# Reshaping a nanobody against an HMA domain-containing protein

Our target, an HMA domain-containing protein from Bacteroidota: MDILVFKTSVTQAQQVSKVKTLLTSIPAVIKWNFDLDDPDNILRVIADQLSPRQVESVLQTAGFSCQELDD

Our starting nanobody: QVQLVETGGGLVQPGGSLRLSCTASGFTSRYLIMNWVRQAPGKGLEWLSGINLHRGRTYYADSVKGRFTISRDNAKNTLYLQMNSLQPDDTAVYFCARSIGPGNLDEMVYWGQGTQVTVSS

Co-folded model of the target and the binder:
């Protein structure tokens, strides 16, 4: 079980609702939230053995930028 | 493997102060939320404070607001909790934990082993 973190182009609650539908369709996703007060519109995901590339692909296909943040 | 180790607990008199530390080892991200949680004898877990390591934004439970201060040193991978005006009912095991958001215990993924704080005359 890991936490994955992404910067995104999701800025509004209506967009979060669209992404919610997509994220809940991924069985490995356990919990998630957006920090829209952060200028990078941070998405944090608790997942069990999930590639960050899957999250990126799902958001990108929906029309949002999404890039994993690592230090 | 991520490990969190709390230190700085001990015995302190009522009205006293204590600073707890939590050091992270292994891979960790500054984009996570770090938290302090305590468990008093015979009680459940109580979330106390959280901090966004990257931005420095802090969060506090009403029960400790004004007495406890959370901070971090990202270069040392260390989280701190400054506790002032301690009273006997602050006696507990204090844990640090990583999460995706502050305040929700079921969003916490990694926990330390805890450090005992005892406030007694």
């Amino acid at each position: 079980m890991d936490i994955l973190v992404f910067k995104t182009s999701v800025t509004q609650a209506q967009q979060v609702s669209k992404v919610k539908t997509l994220l809940t369709s991924i069985p490995a996703v356990i919990k998630w939230n957006f920090d829209l007060d952060d200028p990078d519109n941070i998405l944090r995901v608790i997942a069990d053995q999930l590639s960050p590339r899957q999250v990126e692909s799902v958001l990108q296909t929906a029309g949002f930028s999404c890039q994993e943040l690592d230090d | 493997q991520v490990q969190l180790v709390e230190t700085g607990g001990g015995l302190v008199q009522p009205g006293g102060s204590l600073r707890l530390s939590c050091t992270a080892s292994g891979f960790t991200s500054r984009y996570l939320i770090m938290n302090w949680v305590r468990q008093a004898p015979g009680k459940g877990l109580e979330w106390l404070s959280g901090i966004n390591l990257h931005r420095g934004r802090t969060y506090y439970a009403d029960s400790v607001k004004g007495r406890f201060t959370i901070s971090r040193d990202n270069a040392k991978n260390t989280l701190y909790l400054q506790m002032n005006s301690l009273q006997p009912d602050d006696t507990a095991v204090y844990f640090c934990a990583r999460s995706i958001g502050p305040g929700n215990l079921d969003e916490m993924v990694y926990w330390g082993q805890g450090t005992q704080v005892t406030v007694s005359s």

The site combined the target's strands, carrying hydrophobic I3, V5 and I46 beside K31, W32, N33 and R44, with acidic loops around D37–D40 and D71. Numbering runs sequentially along each chain rather than by an antibody scheme, and from here on residues are the nanobody's unless I assign them to the target. Every structure and outcome I describe was computed, and nothing was measured.

## Round 1

We began with H54N in CDR2, which ranked better and became the running best. Histidine had only grazed target D38, and asparagine held no steady contact. The benefit may have been indirect, since F27, S29 and Y31 in CDR1 all gained contact with target D71.

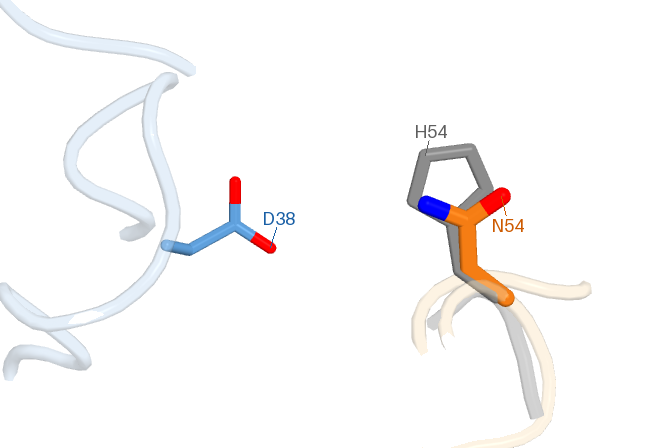
H54N near target D38, with the old side chain gray, the new one orange and the target blue. Here and below, any dashes link polar atoms that lie close in one sampled model; a bond that most other predictions lack is treated as absent in the text.

## Round 2

R30K, L32S and S99R together scored far below the running best. R30 had formed a salt bridge with target D71, while L32 rested on target I3 and S99 brushed it. The variant could not be placed reliably. Polar replacements beside that hydrophobic residue were plausible culprits, though none was isolated.

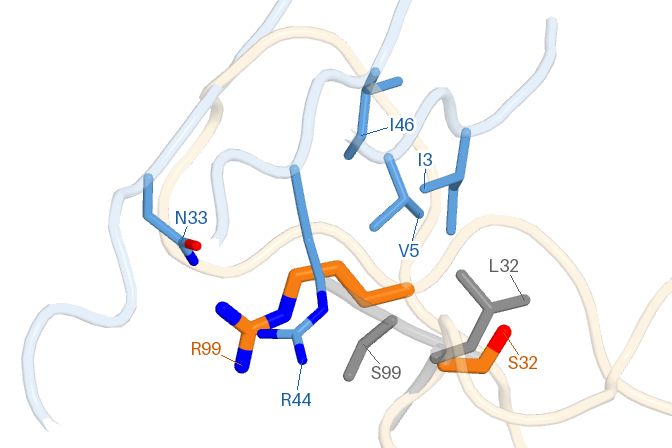
S99R and L32S overlaid on the earlier pose, near target I3, V5 and R44.

## Round 3

With I100V and Y110V, the nanobody was expected to be a much weaker binder. I100 in CDR3 had nestled among target I3, K31, W32, N33, R44 and I46, and Y110 had hydrogen-bonded to target M1 and D2. No dependable binding orientation emerged, perhaps because valine has less reach than isoleucine and lacks tyrosine's hydroxyl.

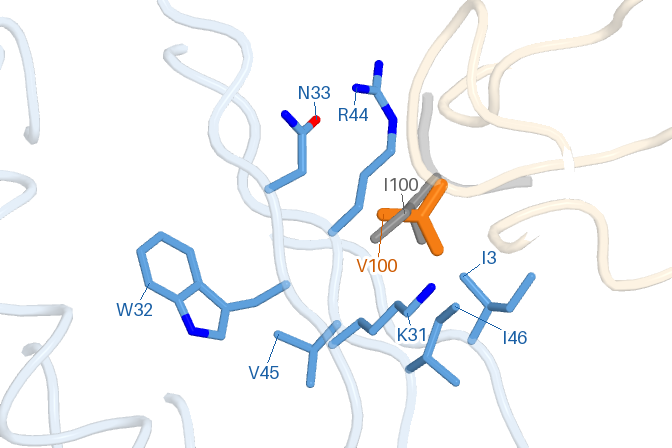
I100V among target I3, K31, W32, N33, R44 and I46.

## Round 4

Next came Y31E, L32Y and E107H, which ranked far worse. Y31 had lain against target V5, L69 and D71, L32 against target I3, and E107 had hydrogen-bonded to target N33. The new arrangement was uncertain, but glutamate seemed a poor match for a hydrophobic patch edged with acids.

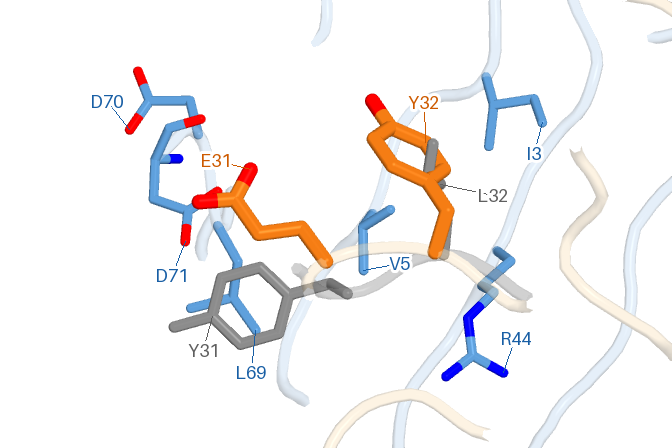
Y31E and L32Y overlaid on the earlier pose, near target I3, V5, L69 and D71.

## Round 5

S29K alone scored far below the running best. Serine's hydrogen bond to target D71 gave way to packing and a backbone bond, with no salt bridge. Elsewhere, N52 and N54 gained hydrogen bonds, but R55 lost its bridge to target D38 and CDR3 lost contacts. Putting a positive charge near an acid did not guarantee an ion pair.

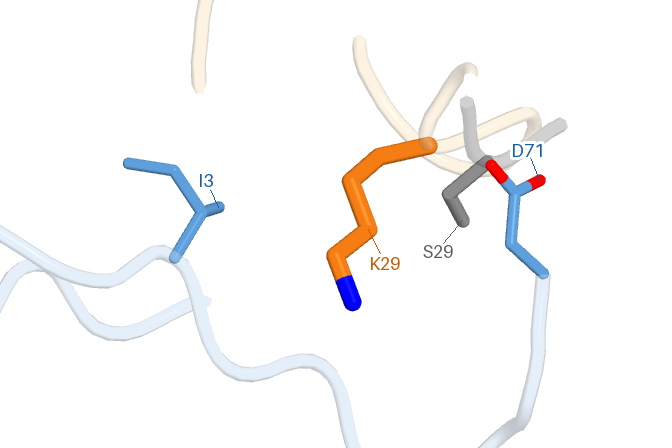
S29K with target I3 and D71.

## Round 6

The combination of N52T, D106Y and E107F ranked better and was carried forward. Y106 kept the packing against target K31 and added a backbone hydrogen bond. F107 leaned on target N33, where glutamate had hydrogen-bonded. Position 52 stayed marginal, although nearby N54 gained a hydrogen bond to target D38. Aromatic rings may have covered the strand better, but the credit belonged to the set.

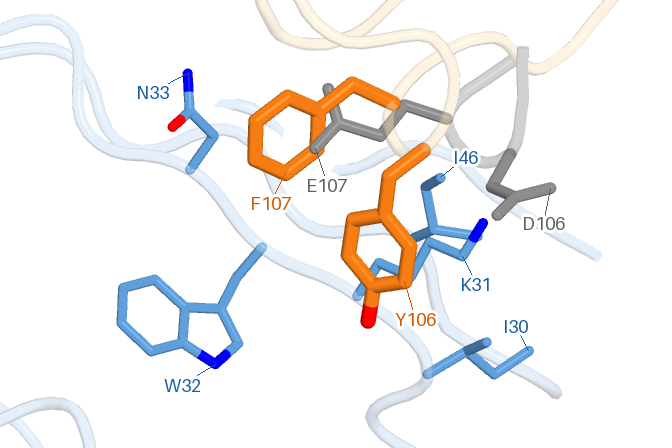
D106Y and E107F beside target K31, W32 and N33.

## Round 7

I100L gave what was expected to be a weaker binder. Leucine preserved the backbone hydrogen bond to target N33 but stopped packing against target N33 and I46. Since these side chains are isomers, the site apparently cared about where the chain branched.

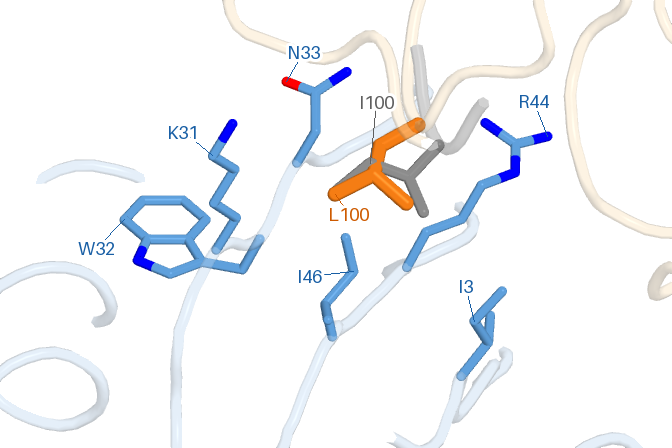
I100L among target K31, W32, N33, R44 and I46.

## Round 8

N54S, P102G and Y106D scored below the running best. Serine dropped the hydrogen bond to target D38, glycine lost a faint touch on target N33, and aspartate held target K31 only through a backbone bond. Any of these losses, or a floppier CDR3, could have mattered.

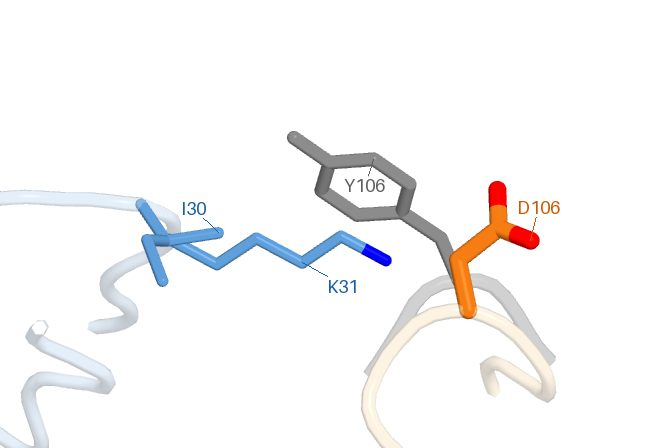
Y106D beside target I30 and K31.

## Round 9

A variant carrying R30K, Y31R and R98G ranked worse. K30 touched target D71 without the former backbone hydrogen bond. R31 kept target V5 and R44 but lost target L69, which the ring probably covered better. Position 98 had no steady contact before or after.

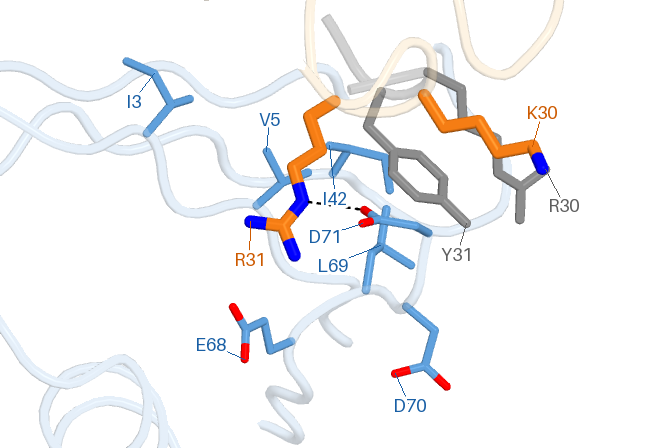
Y31R and R30K near target V5, L69 and D71.

## Round 10

L53G with P102S scored above the running best and replaced it. Neither new residue held a steady contact, and of the old pair only proline had even brushed the target, at its N33. The contacts did not explain this gain; altered loop flexibility was one possibility.

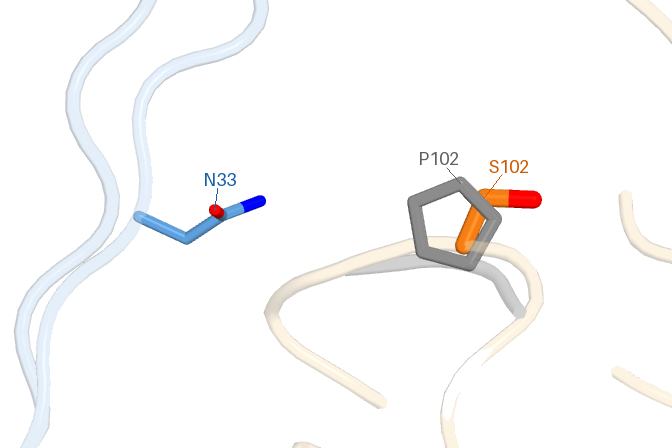
P102S near target N33.

## Round 11

Y31A, Y59F and Y106F ranked far worse. Alanine retained target V5 and R44 but lost target L69 and a hydrogen bond to the backbone of target D70. F59 gave up glancing contacts, while F106 engaged target K31 as tyrosine had. Other contacts changed too, but I would suspect the missing tyrosine at 31 first.

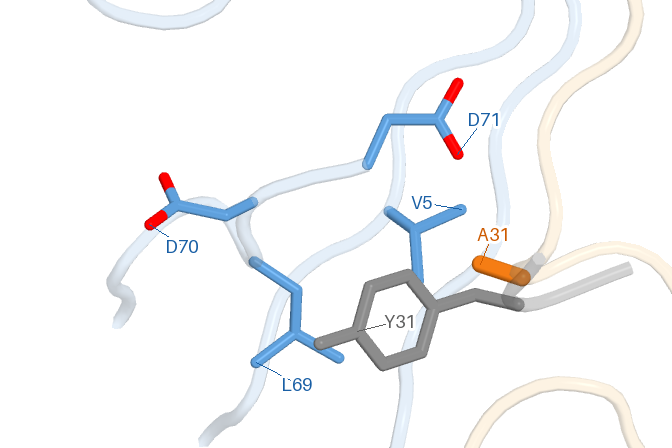
Y31A with target V5, L69, D70 and D71.

## Round 12

Pairing F27L with I100V was expected to yield a weaker binder. L27 let go of target D71. V100 kept its backbone bond and its packing against target R44 and I46, but no longer pressed on target K31, W32 or N33. Both smaller side chains covered less, so either could have been responsible.

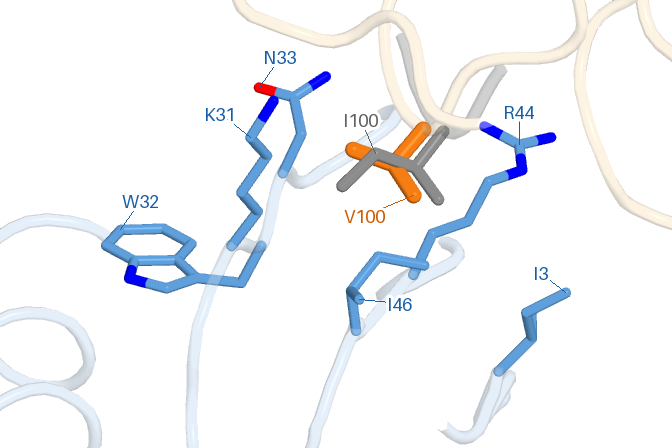
I100V beside target K31, W32, N33, R44 and I46.

## Round 13

Y106D, F107G and V109L scored far below the running best. D106 traded packing and a backbone bond for a salt bridge with target K31, G107 left target N33, and L109 still met target I3 and I46. Replacing a ring with flexible glycine may have cost more than an exposed ion pair returned.

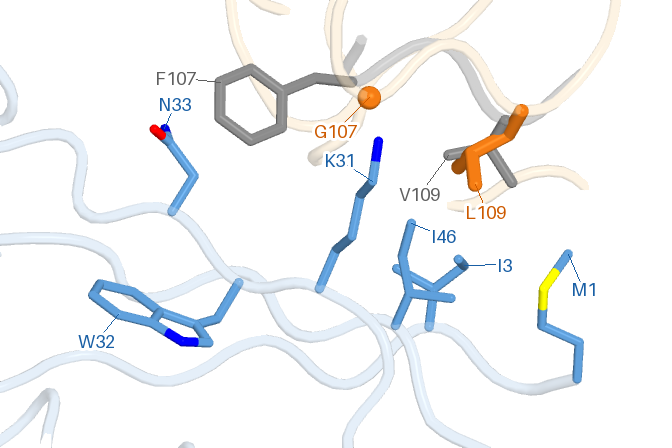
V109L and F107G near target I3, K31, N33 and I46.

## Round 14

On its own, N104D ranked worse. Neither residue contacted the target steadily, yet the nanobody shifted: S29 lost target D71, I33 lost target R44, and R55 moved toward target D35 and D37. The added charge presumably acted indirectly, through loop shape or repulsion from this acidic target.

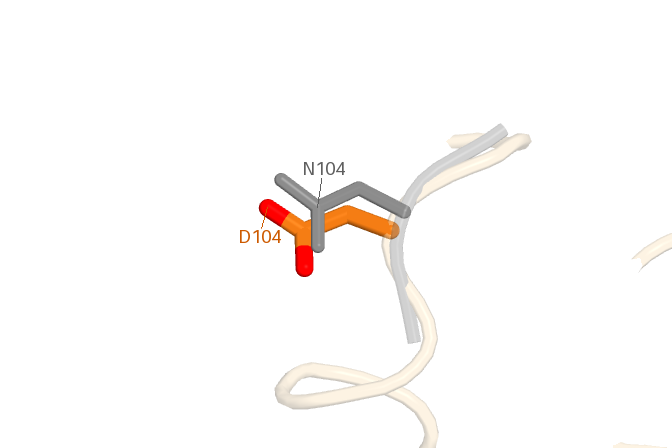
N104D with the old binder overlaid on the new pose and no target residue near enough to draw.

## Round 15

N54H and Y106D, both returns to starting residues, scored about level with the running best, which stayed in place. Histidine hydrogen-bonded to target D38 as asparagine had, and aspartate kept the backbone bond to target K31 without the packing. Unless their effects cancelled, neither N54 nor Y106 was essential here.

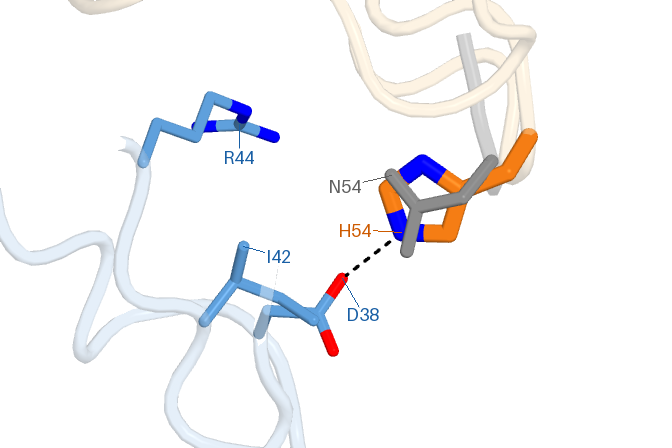
N54H with target D38, I42 and R44.

## Round 16

With G101T and F107V, a much weaker binder was expected. G101 had skimmed target N33 and F107 had rested on it, and the variant found no trustworthy placement. Threonine might have crowded the loop, or valine might have been too small to replace the ring.

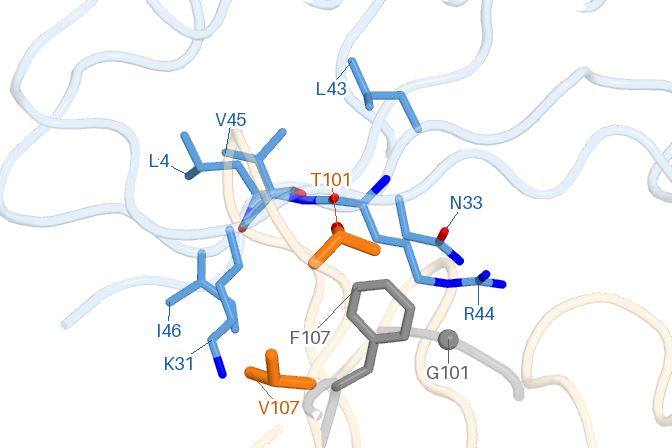
G101T and F107V overlaid on the earlier pose, near target K31, N33 and R44.

## Round 17

T28N, R55K and R57Y ranked far worse. R55 had formed salt bridges with target D38 and D40, and R57 with target D35. Afterwards, K55 merely touched target D37, Y57 held nothing steadily, and position 28 remained peripheral. The nanobody shifted, and CDR1 lost hydrogen bonds to target D71. Arginine's broad, charged tip probably suited this cluster of acids better.

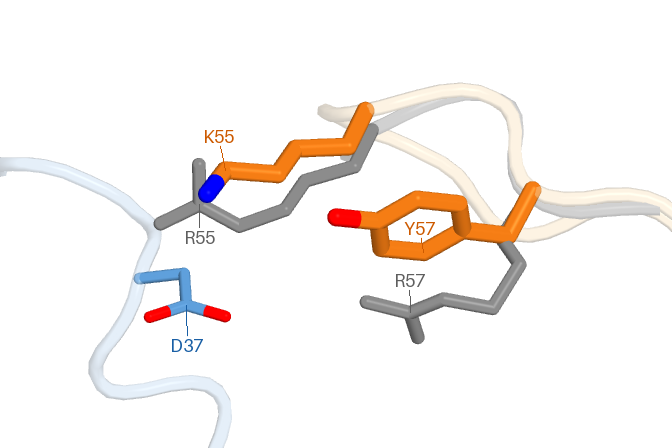
R55K and R57Y near target D37, with the old binder overlaid on the new pose.

## What this target wants

The overall best came from round 10 and ranked far better than the start, carrying N52T, L53G, H54N, P102S, D106Y and E107F.

Its sequence: QVQLVETGGGLVQPGGSLRLSCTASGFTSRYLIMNWVRQAPGKGLEWLSGITGNRGRTYYADSVKGRFTISRDNAKNTLYLQMNSLQPDDTAVYFCARSIGSGNLYFMVYWGQGTQVTVSS

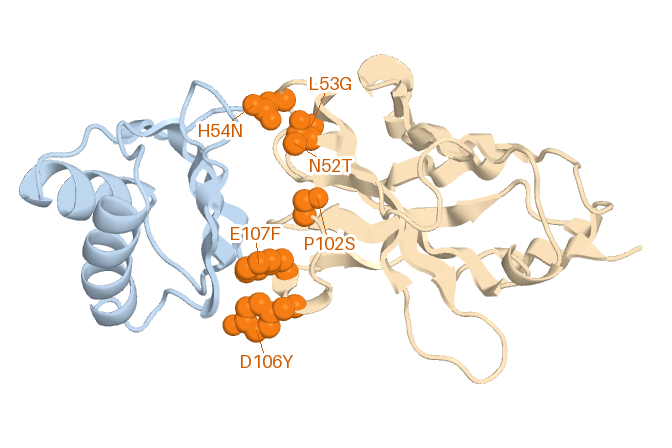
The final complex, with the target pale blue, the binder pale orange and side chains changed from the start as orange spheres.

So what should you take away? At the centre, the predictions favored isoleucine at 100, fitted against the target's strands and backbone-bonded to target N33. Around it, they favored hydrophobic L32 and V109 over target I3, I33 against target R44, and probably a ring at 107. In CDR1, they favored tyrosine at 31 across target V5 and L69, with F27, a small polar S29 and R30 gathered around target D71. In CDR2, they favored arginines at 55 and 57 facing the target's acids from D35 to D40. Positions 54 and 106 appeared more forgiving.

The clearest things to avoid, each predicted to hurt on its own, were leucine at 100, lysine at 29 and aspartate at 104. Shrinking 31, 100 or 107, or replacing the CDR2 arginines, also looked unfavorable, though that evidence came only from combined mutations.